# Designing a Minibinder Against Heme-Degrading Monooxygenase HmoA

The target is the heme-degrading monooxygenase HmoA from *Allocatelliglobosispora scoriae*; the sequence shown may be one domain of it.

Target sequence: MAIFDIVPGQEDDFAAAYEQGHHVLASTPGCHGVRMTRGIETPTRFILIVEWDSVQAHTQNFRESERFGVWRGLIGPYFATPPLMEHFIDVTAGAPVEEASLGH

Starting binder, 67 residues: SPLRDLFLYLLQFPKNLKQLRRLYRVFVNDFAPELSPEDYRIVMEAFEKRRRELEAEEAAEEGEGGQ

Modelled complex:
Amino acid sequence: MAIFDIVPGQEDDFAAAYEQGHHVLASTPGCHGVRMTRGIETPTRFILIVEWDSVQAHTQNFRESERFGVWRGLIGPYFATPPLMEHFIDVTAGAPVEEASLGH
Amino acid sequence: SPLRDLFLYLLQFPKNLKQLRRLYRVFVNDFAPELSPEDYRIVMEAFEKRRRELEAEEAAEEGEGGQ
Repeated sequence: MAIFDIVPGQEDDFAAAYEQGHHVLASTPGCHGVRMTRGIETPTRFILIVEWDSVQAHTQNFRESERFGVWRGLIGPYFATPPLMEHFIDVTAGAPVEEASLGH
Repeated sequence: SPLRDLFLYLLQFPKNLKQLRRLYRVFVNDFAPELSPEDYRIVMEAFEKRRRELEAEEAAEEGEGGQ
């Protein structure tokens, strides 16, 4: 999960840059889905939720790769502040998101 | 080269010249020096091809009667 605070007035340009740039993220080995959301109460705040096989898949295949540099180059110009990023697991603990989230 | 292949893959997604220029700026500023001369030429030729395609699409949408 990442939280982006965007320069006021640049929200639409950021969303367009994300629409273009999400292909870098979504094509990464071990990524199973990306979802970008925009705050209703705080329209300058966006939350990105990415489903990974593991924290290691995120860090090794994306964050430590040239893919991350391309991603940051595309969306980074719009950041008002450095993004907050943390990892979460489903409350069902230890289940892969794709198995646990299939809407059983 | 993985970096060359990544940019070739991403070049299919720009929908207009603004998006193409955004990707181009990233490539030139941050990644072009890391490519071999041959891989740089390959990616640059692909950028030029995409530019011409998007320009042709824009011209077709505006019609033939305008000067």

Every structure here is a model, and every verdict on binding comes from a computed score of the interface, not from a measurement.

## Trial 1: Leu3Pro + Phe13His

Binding with Leu3Pro + Phe13His is predicted to worsen relative to the starting design, which serves as the first reference and stays in place. Both positions lie on the binder's first helix. Leu3 rests against the target's Glu66 and Phe13 against the target's His23, and the replacements keep those same neighbors. The modelled pose shifts, however. Leu6 gains contact with the target's Val24, while Leu10 loses His23 and Lys15 loses its salt bridge with the target's Glu19. Histidine is smaller and more polar than phenylalanine, which may weaken the nonpolar contact at position 13, but the proline could equally be responsible.

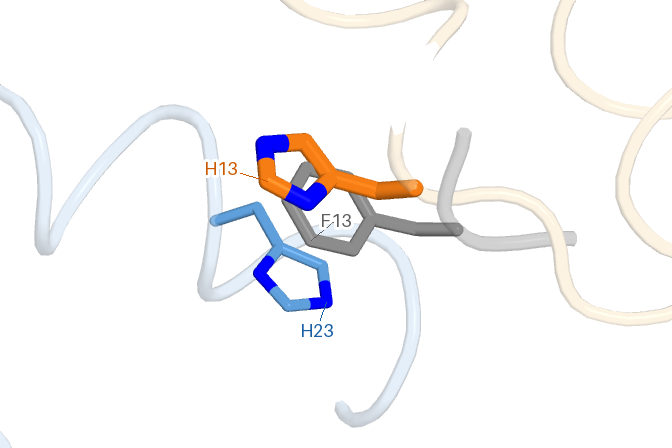
Close-up of Phe13His beside the target's His23, with the old side chain in gray, the new one in orange and the target's residues in blue. These views use one predicted model apiece and draw its polar contacts as dashes; the text follows the consensus of the predictions, so the two can differ.

## Trial 2: Lys15Arg

Substitution set Lys15Arg; predicted standing against the reference: matches it. The reference is unchanged. Lys15 sits in the loop between the first two helices, where its positive charge forms a salt bridge with the target's Glu19. Arginine forms the same bridge in the model. The likely reason for the even result is that both side chains are long and positively charged, so either can answer the acid across the interface.

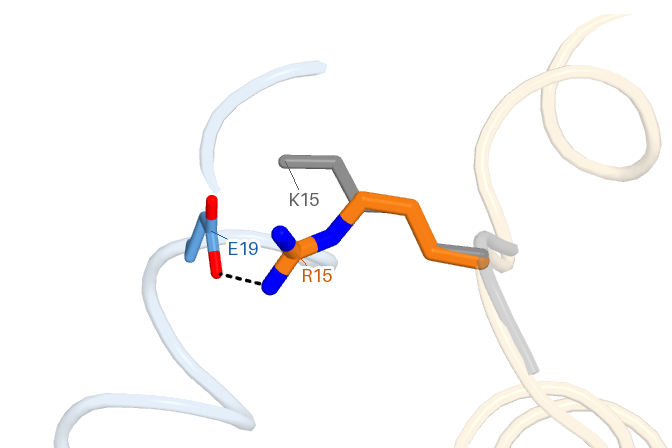
Close-up of Lys15Arg and the target's Glu19.

## Trial 3: Leu6Met

Against the target, the Leu6Met form is predicted to perform worse than the reference, which is retained. Leu6 is on the first helix and lies against the target's Arg67. Methionine still meets Arg67 and also reaches Glu66 and Val70, so the model shows more contact, not less. The contacts therefore do not explain the decline. As a single mutation, though, it ties the predicted loss to this position: here, leucine is preferred to a side chain of similar greasiness but different shape.

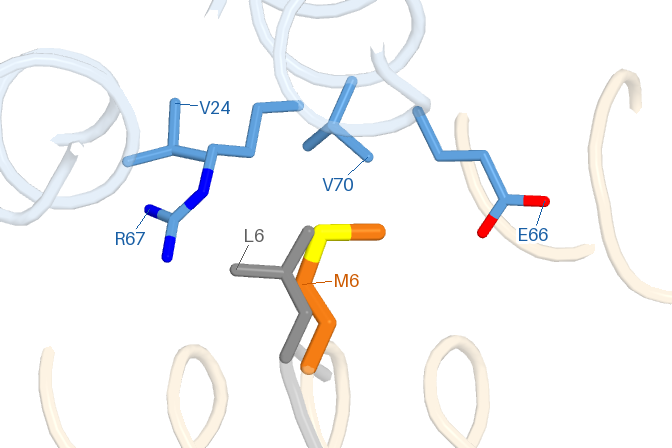
Close-up of Leu6Met among the target's Val24, Glu66, Arg67 and Val70.

## Trial 4: Tyr9Phe + Phe13Leu

Binding with Tyr9Phe + Phe13Leu is predicted to worsen by a large margin, and the reference stands. Both residues are on the first helix. In the reference, Tyr9 lies against the target's Ser27 and Phe13 against His23. The model of the double mutant is too uncertain to say which contacts survive. Tyr9Phe removes only a hydroxyl group, whereas Phe13Leu removes an aromatic ring. The loss of that ring may matter, but this pair alone cannot separate the two effects.

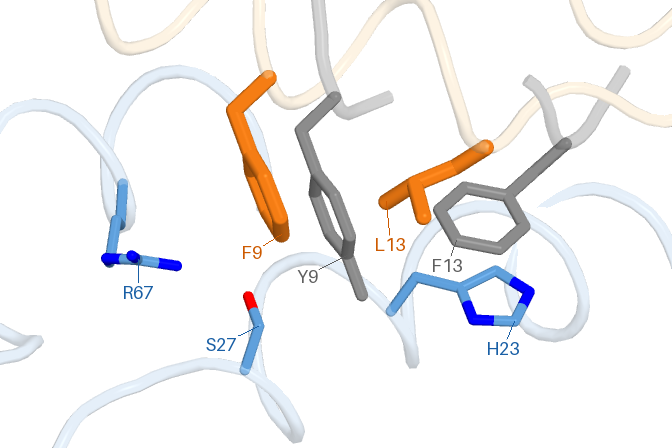
Close-up of Phe13Leu and Tyr9Phe near the target's His23, Ser27 and Arg67.

## Trial 5: Phe7Glu + Phe13Val

Substitution set Phe7Glu + Phe13Val; predicted standing against the reference: underperforms it, and by a wide margin. The reference does not change. Phe7, on the first helix, sits against the target's Val70, and Phe13 sits against His23. No trustworthy pose emerges for the mutant, so its new contacts cannot be described. Phe7Glu puts a charge where a nonpolar ring met a nonpolar valine, a poor chemical match that probably contributes. Phe13Val also takes away an aromatic ring, and the two costs cannot be divided.

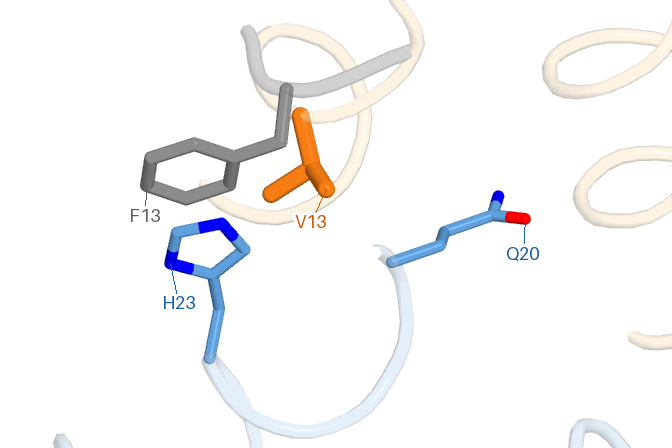
Close-up of Phe13Val, laid onto the earlier design's pose, with the target's Gln20 and His23.

## Trial 6: Leu6Tyr + Gln19Thr

Against the target, the Leu6Tyr + Gln19Thr form is predicted to perform far worse than the reference, which is kept. Leu6 touches the target's Arg67 from the first helix. Gln19, on the second helix, rests against the target's Gln20 and also hydrogen-bonds to it through its own backbone. The mutant's placement is unclear in the model, so the fate of these contacts is unknown. Tyrosine is much bulkier than leucine and may not fit the same space, although the change at position 19 could share the blame.

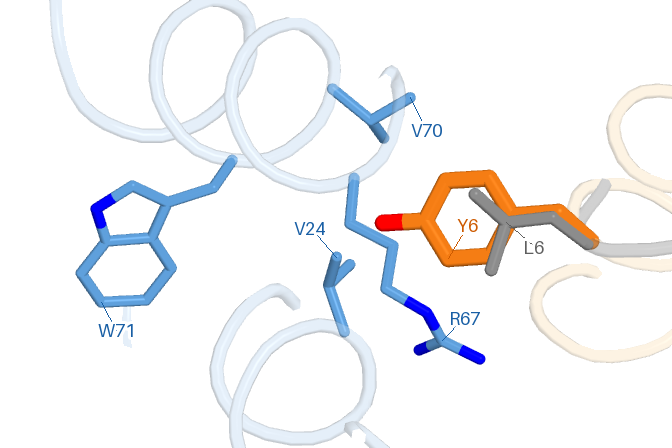
Close-up of Leu6Tyr, laid onto the earlier design's pose, with the target's Val24, Arg67, Val70 and Trp71.

## Trial 7: Tyr9Phe + Ala56Glu

Binding with Tyr9Phe + Ala56Glu is predicted to hold at about the level of the reference, which remains as it was. Tyr9 on the first helix contacts the target's Ser27, and phenylalanine keeps that contact. Ala56 is on the third helix and has no steady contact with the target, before or after the mutation. The tyrosine's hydroxyl therefore seems dispensable, probably because the ring supplies the contact. This also shifts suspicion for the large loss in Trial 4 toward Phe13Leu, though it does not prove the point.

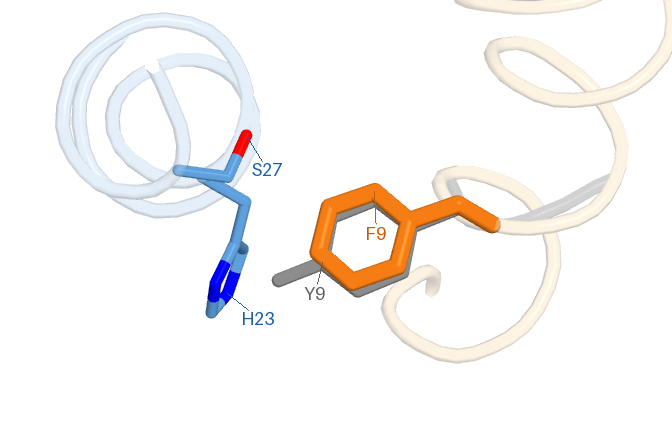
Close-up of Tyr9Phe with the target's His23 and Ser27.

## Trial 8: Phe7Leu + Phe13Met

Substitution set Phe7Leu + Phe13Met; predicted standing against the reference: falls far below it. The reference carries on unchanged. These are the two first-helix phenylalanines that meet the target's Val70 and His23 respectively. Both replacements are nonpolar, yet the model cannot place the mutant reliably. Greasiness alone thus appears insufficient, and the loss of two aromatic rings is a reasonable suspect. Which ring matters more is left open.

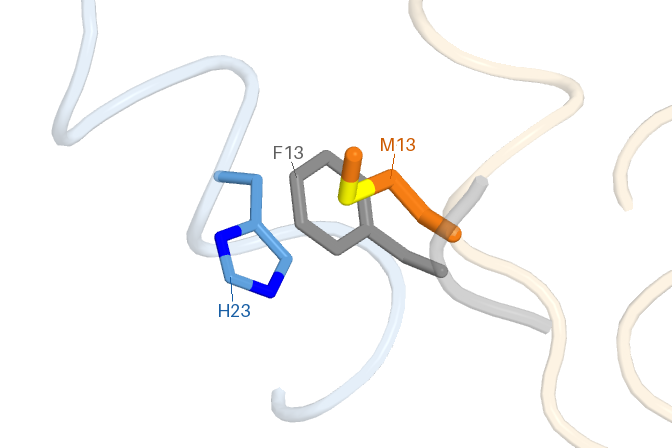
Close-up of Phe13Met beside the target's His23.

## Trial 9: Leu6Phe + Leu10Met

Against the target, the Leu6Phe + Leu10Met form is predicted to perform far worse than the reference, so nothing is carried forward. Both leucines are on the first helix: Leu6 lies on the target's Arg67, and Leu10 on His23 and Val24. The mutant's pose is not dependable enough to read new contacts from. Both changes stay nonpolar, so a mismatch of size or shape is more plausible than one of polarity. The pair does not show which position suffers more.

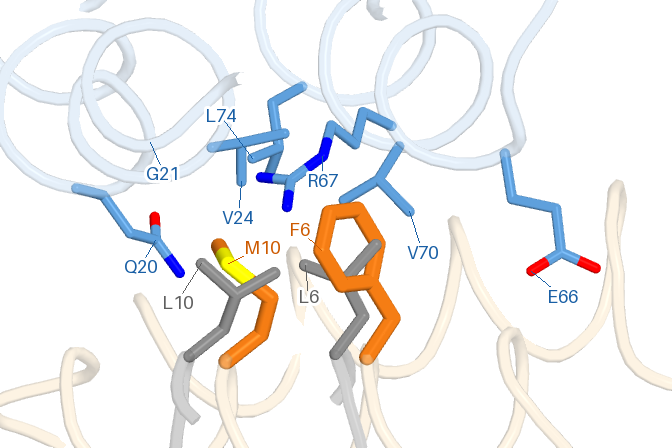
Close-up of Leu10Met and Leu6Phe, with the target's Val24, Arg67, Val70 and neighboring residues.

## Trial 10: Asp30Asn

Binding with Asp30Asn is predicted to hold, roughly level with the reference, which stays. Asp30 is on the second helix and makes no lasting contact with the target; neither does asparagine. The mutation removes a negative charge while barely changing the side chain's size. With no partner across the interface, that charge probably has little influence on binding.

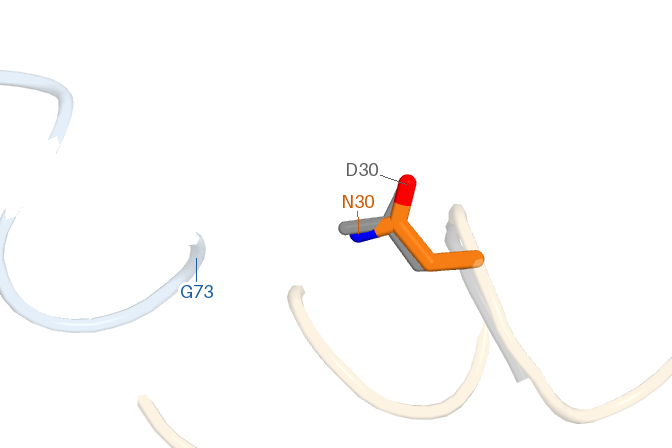
Close-up of Asp30Asn and the nearest target residue drawn, Gly73.

## Trial 11: Leu20Phe + Leu23Tyr

Substitution set Leu20Phe + Leu23Tyr; predicted standing against the reference: underperforms it. The reference is retained. Both positions are on the second helix. Leu20 has no steady contact with the target, and Leu23 only grazes the target's Gln20 and Leu74. After mutation, Phe20 lightly touches Gln20, while Tyr23 rests against Gln20 and Leu74 and its side chain hydrogen-bonds to the backbone of Gln20. Leu6 also gains Val70, but Lys15 loses its salt bridge with the target's Glu19. On balance the model gains contacts, so they do not account for the weaker prediction.

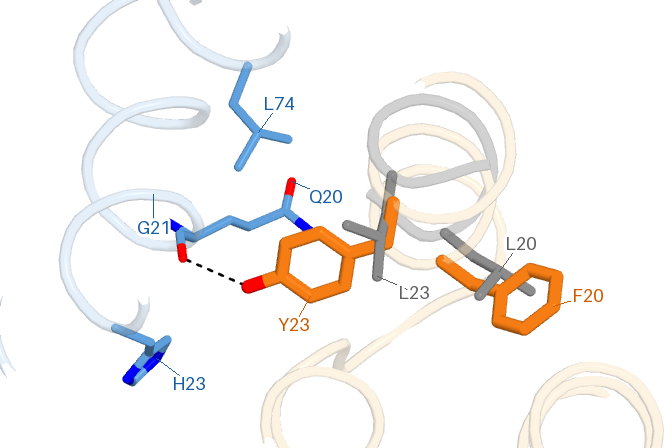
Close-up of Leu23Tyr and Leu20Phe near the target's Gln20, Gly21, His23 and Leu74.

## Trial 12: Lys15Phe + Phe31Tyr

Against the target, the Lys15Phe + Phe31Tyr form is predicted to perform worse than the reference, which is not replaced. In the loop, Lys15 bridges to the target's Glu19; Phe15 has no steady contact there. On the second helix, Phe31 lies against the target's Gly69 and Val70. Tyr31 keeps both, adds Glu66, and hydrogen-bonds through its side chain to the backbone of Gly69 and Val70. Tyr9 also gains His23. The extra contacts do not bring a better prediction. Phenylalanine cannot supply lysine's charge, which may be part of the cost, but the two mutations are not separated.

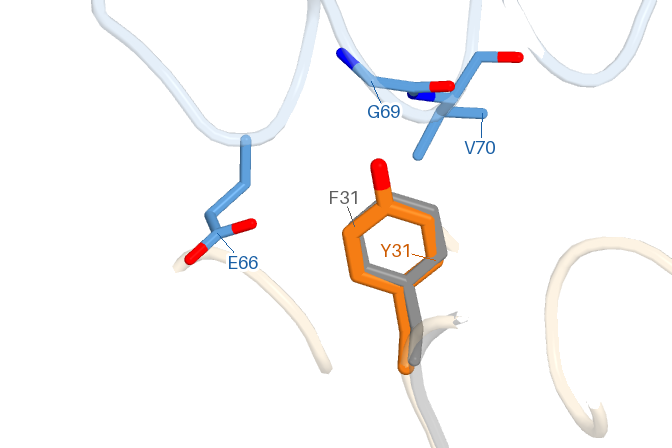
Close-up of Phe31Tyr with the target's Glu66, Gly69 and Val70.

## Trial 13: Leu6Ile + Leu10Phe

Binding with Leu6Ile + Leu10Phe is predicted to worsen, and the reference holds its place. The leucines again start against Arg67, in the case of Leu6, and His23 and Val24, in the case of Leu10. The modelled pose is too uncertain to trace what replaces those contacts. Isoleucine has the same atoms as leucine in a different branching pattern, and phenylalanine is larger, so shape is again a likelier issue than polarity. The individual contributions remain unknown.

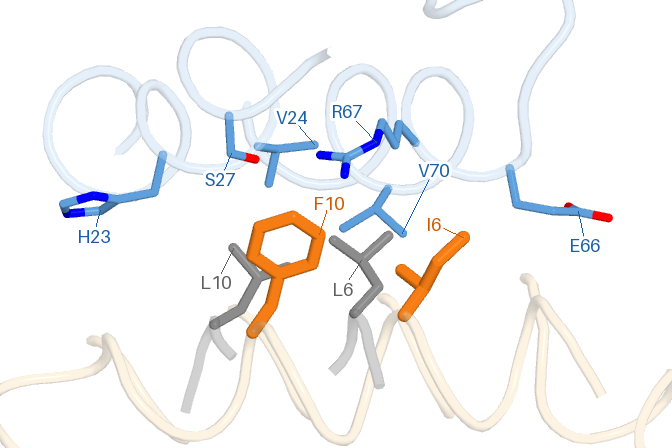
Close-up of Leu10Phe and Leu6Ile around the target's His23, Val24, Arg67 and nearby residues.

## Trial 14: Leu10Gly + Phe31Lys

Substitution set Leu10Gly + Phe31Lys; predicted standing against the reference: far beneath it. The reference persists. Leu10 on the first helix covers the target's His23 and Val24, and Phe31 on the second helix covers Gly69 and Val70. No reliable pose is available for the mutant. Glycine has no side chain to cover anything, and lysine exchanges a nonpolar ring for a charged chain. Loss of nonpolar surface is the probable common thread, with the share of each mutation undetermined.

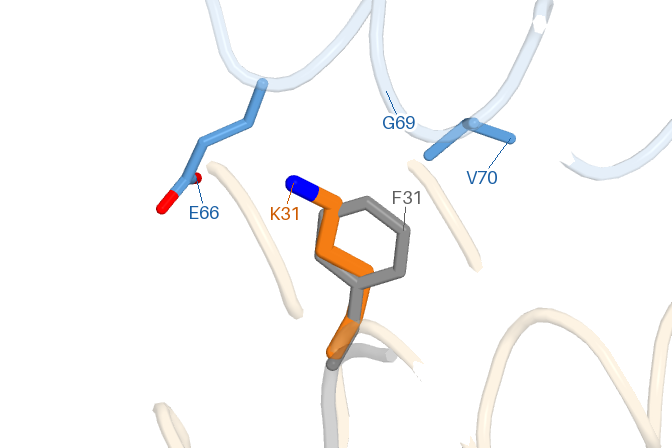
Close-up of Phe31Lys, laid onto the earlier design's pose, with the target's Glu66, Gly69 and Val70.

## Trial 15: Glu34Lys

Against the target, the Glu34Lys form is predicted to perform better than the reference, and it becomes the new reference. Position 34 is toward the end of the second helix. Glu34 lies close to the target's Glu66, placing two negative charges near each other. Lys34 instead forms a salt bridge with Glu66. Replacing repulsion with attraction is the likely reason for the gain, and because this is a single mutation, the predicted improvement belongs to it alone.

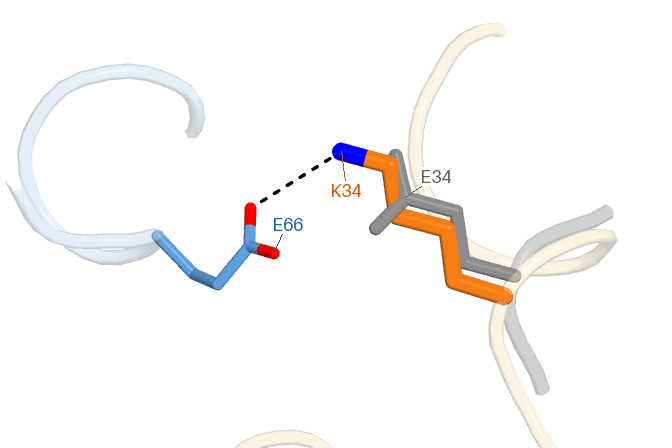
Close-up of Glu34Lys and the target's Glu66.

## Trial 16: Asn29Lys + Gly63Glu

Binding with Asn29Lys + Gly63Glu is predicted to hold, about even with the reference, which keeps Lys34 and takes on neither mutation. Asn29 is on the second helix and Gly63 on the third. Neither has a steady contact with the target, and neither replacement gains one. Adding charge at these positions probably matters little because no target residue is there to answer it.

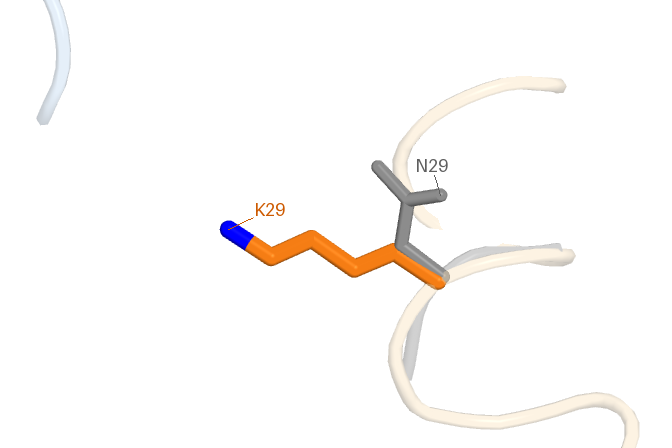
Close-up of Asn29Lys, where no target residue is near enough to be drawn.

## Trial 17: Pro14Ile + Gln19Glu

Substitution set Pro14Ile + Gln19Glu; predicted standing against the reference: outperforms it. Both mutations are carried forward alongside Lys34. Pro14, in the loop, has only a slight contact with the target's Gln20, and Ile14 does no more. On the second helix, the binder's Glu19 still rests against Gln20 and keeps the hydrogen bond made by its backbone. Arg22 now also rests against Gln20, while Lys15 loses its salt bridge with the target's Glu19. These mixed changes do not clearly explain the gain, and it cannot be assigned to either mutation.

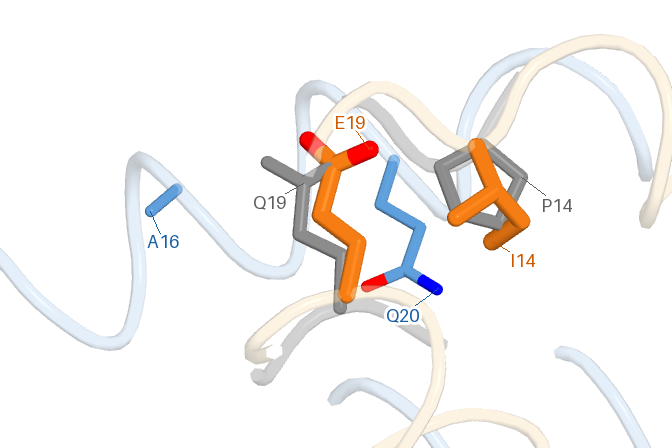
Close-up of Gln19Glu and Pro14Ile with the target's Ala16 and Gln20.

## Trial 18: Leu11Ile + Leu20Trp

Against the target, the Leu11Ile + Leu20Trp form is predicted to perform better than the reference and takes its place, with both mutations kept. Leu11 is on the first helix and Leu20 on the second; neither has a steady contact with the target, before or after. Nearby, Leu23 settles against the target's Leu74, while Arg22 gives up its packing against Gln20. Any benefit is therefore probably indirect, perhaps through how the binder's own helices fit together. The pair leaves the source unresolved.

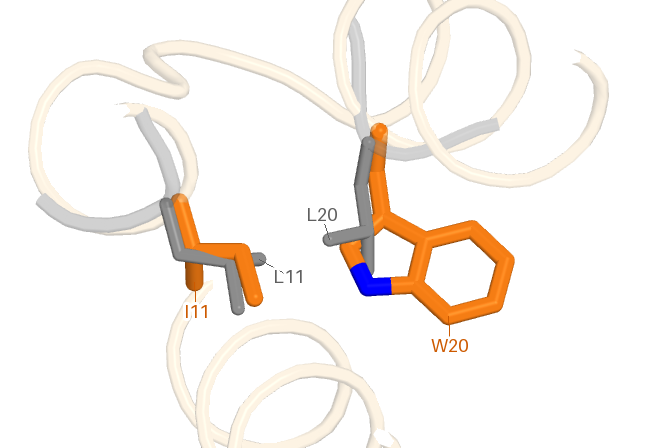
Close-up of Leu11Ile and Leu20Trp, where no target residue is near enough to be drawn.

## Trial 19: Glu19Leu + Leu23Phe

Binding with Glu19Leu + Leu23Phe is predicted to worsen greatly, and the reference is kept. Both positions are on the second helix. The binder's Glu19 had rested against the target's Gln20 and bonded to it through its backbone; Leu19 turns to Ala16 and Ala17 instead. Phe23 keeps Leu74 and adds Gln20. Lys15 regains its salt bridge with the target's Glu19, and Arg22 gains Tyr78 but loses Ala17 and its hydrogen bond to Gln20. The loss of polar contacts with Gln20 may outweigh the gains, though the two mutations are not isolated.

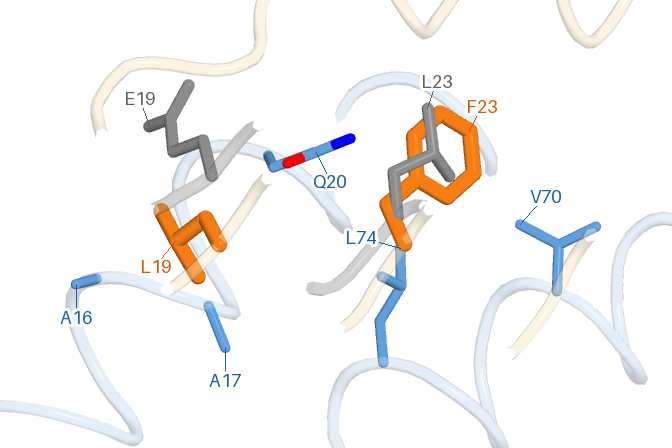
Close-up of Leu23Phe and Glu19Leu among the target's Ala16, Ala17, Gln20, Val70 and Leu74.

## The final design

The overall best is the design from Trial 18. It carries Leu11Ile, Pro14Ile, Gln19Glu, Leu20Trp and Glu34Lys, and is predicted to bind far better than the starting design.

Final binder sequence: SPLRDLFLYLIQFIKNLKEWRRLYRVFVNDFAPKLSPEDYRIVMEAFEKRRRELEAEEAAEEGEGGQ

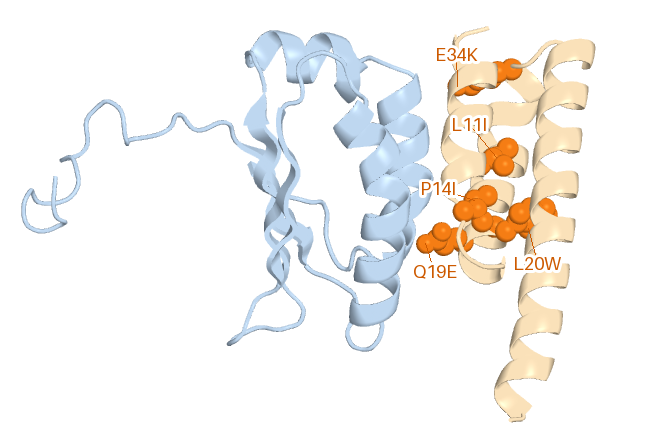
The whole final complex, with the target in pale blue, the binder in pale orange and the side chains that differ from the start as orange spheres.

## What this target wants from a binder

The predictions favor a two-helix interface with a nonpolar core and selected polar contacts around it. On the first helix, Leu6, Phe7, Leu10 and Phe13 cover the target's Arg67, Val70, His23 and Val24. Leucine is the best choice tried at position 6: methionine alone is predicted to be worse, and the other replacements also fare poorly, though in pairs. Leucine at 10 and phenylalanine at 7 and 13 are likewise favored, but every test there was paired. Position 9 appears to need an aromatic ring more than a hydroxyl.

On the second helix, Phe31 lies against Gly69 and Val70, and the paired tests give no reason to replace it with tyrosine or lysine. Position 34 offers the clearest lesson: a positive side chain suits the target's Glu66, and a negative one should be avoided. Position 19 works with glutamine or glutamate, while threonine and leucine appear only in pairs that do far worse. Arg22, Val26 and Lys18 keep their contacts in the final model, with Lys18 bridging to the target's Asp13, but they were never mutated, so their importance is untested.

At position 15, lysine and arginine are interchangeable in the predictions, yet the salt bridge to the target's Glu19 is not essential, since the final design lacks it. Tryptophan at 20 and isoleucine at 11 and 14 belong to favorable pairs, without individual credit. Finally, more modelled contacts do not guarantee a better prediction. The chemistry and fit of each contact deserve more attention than their number.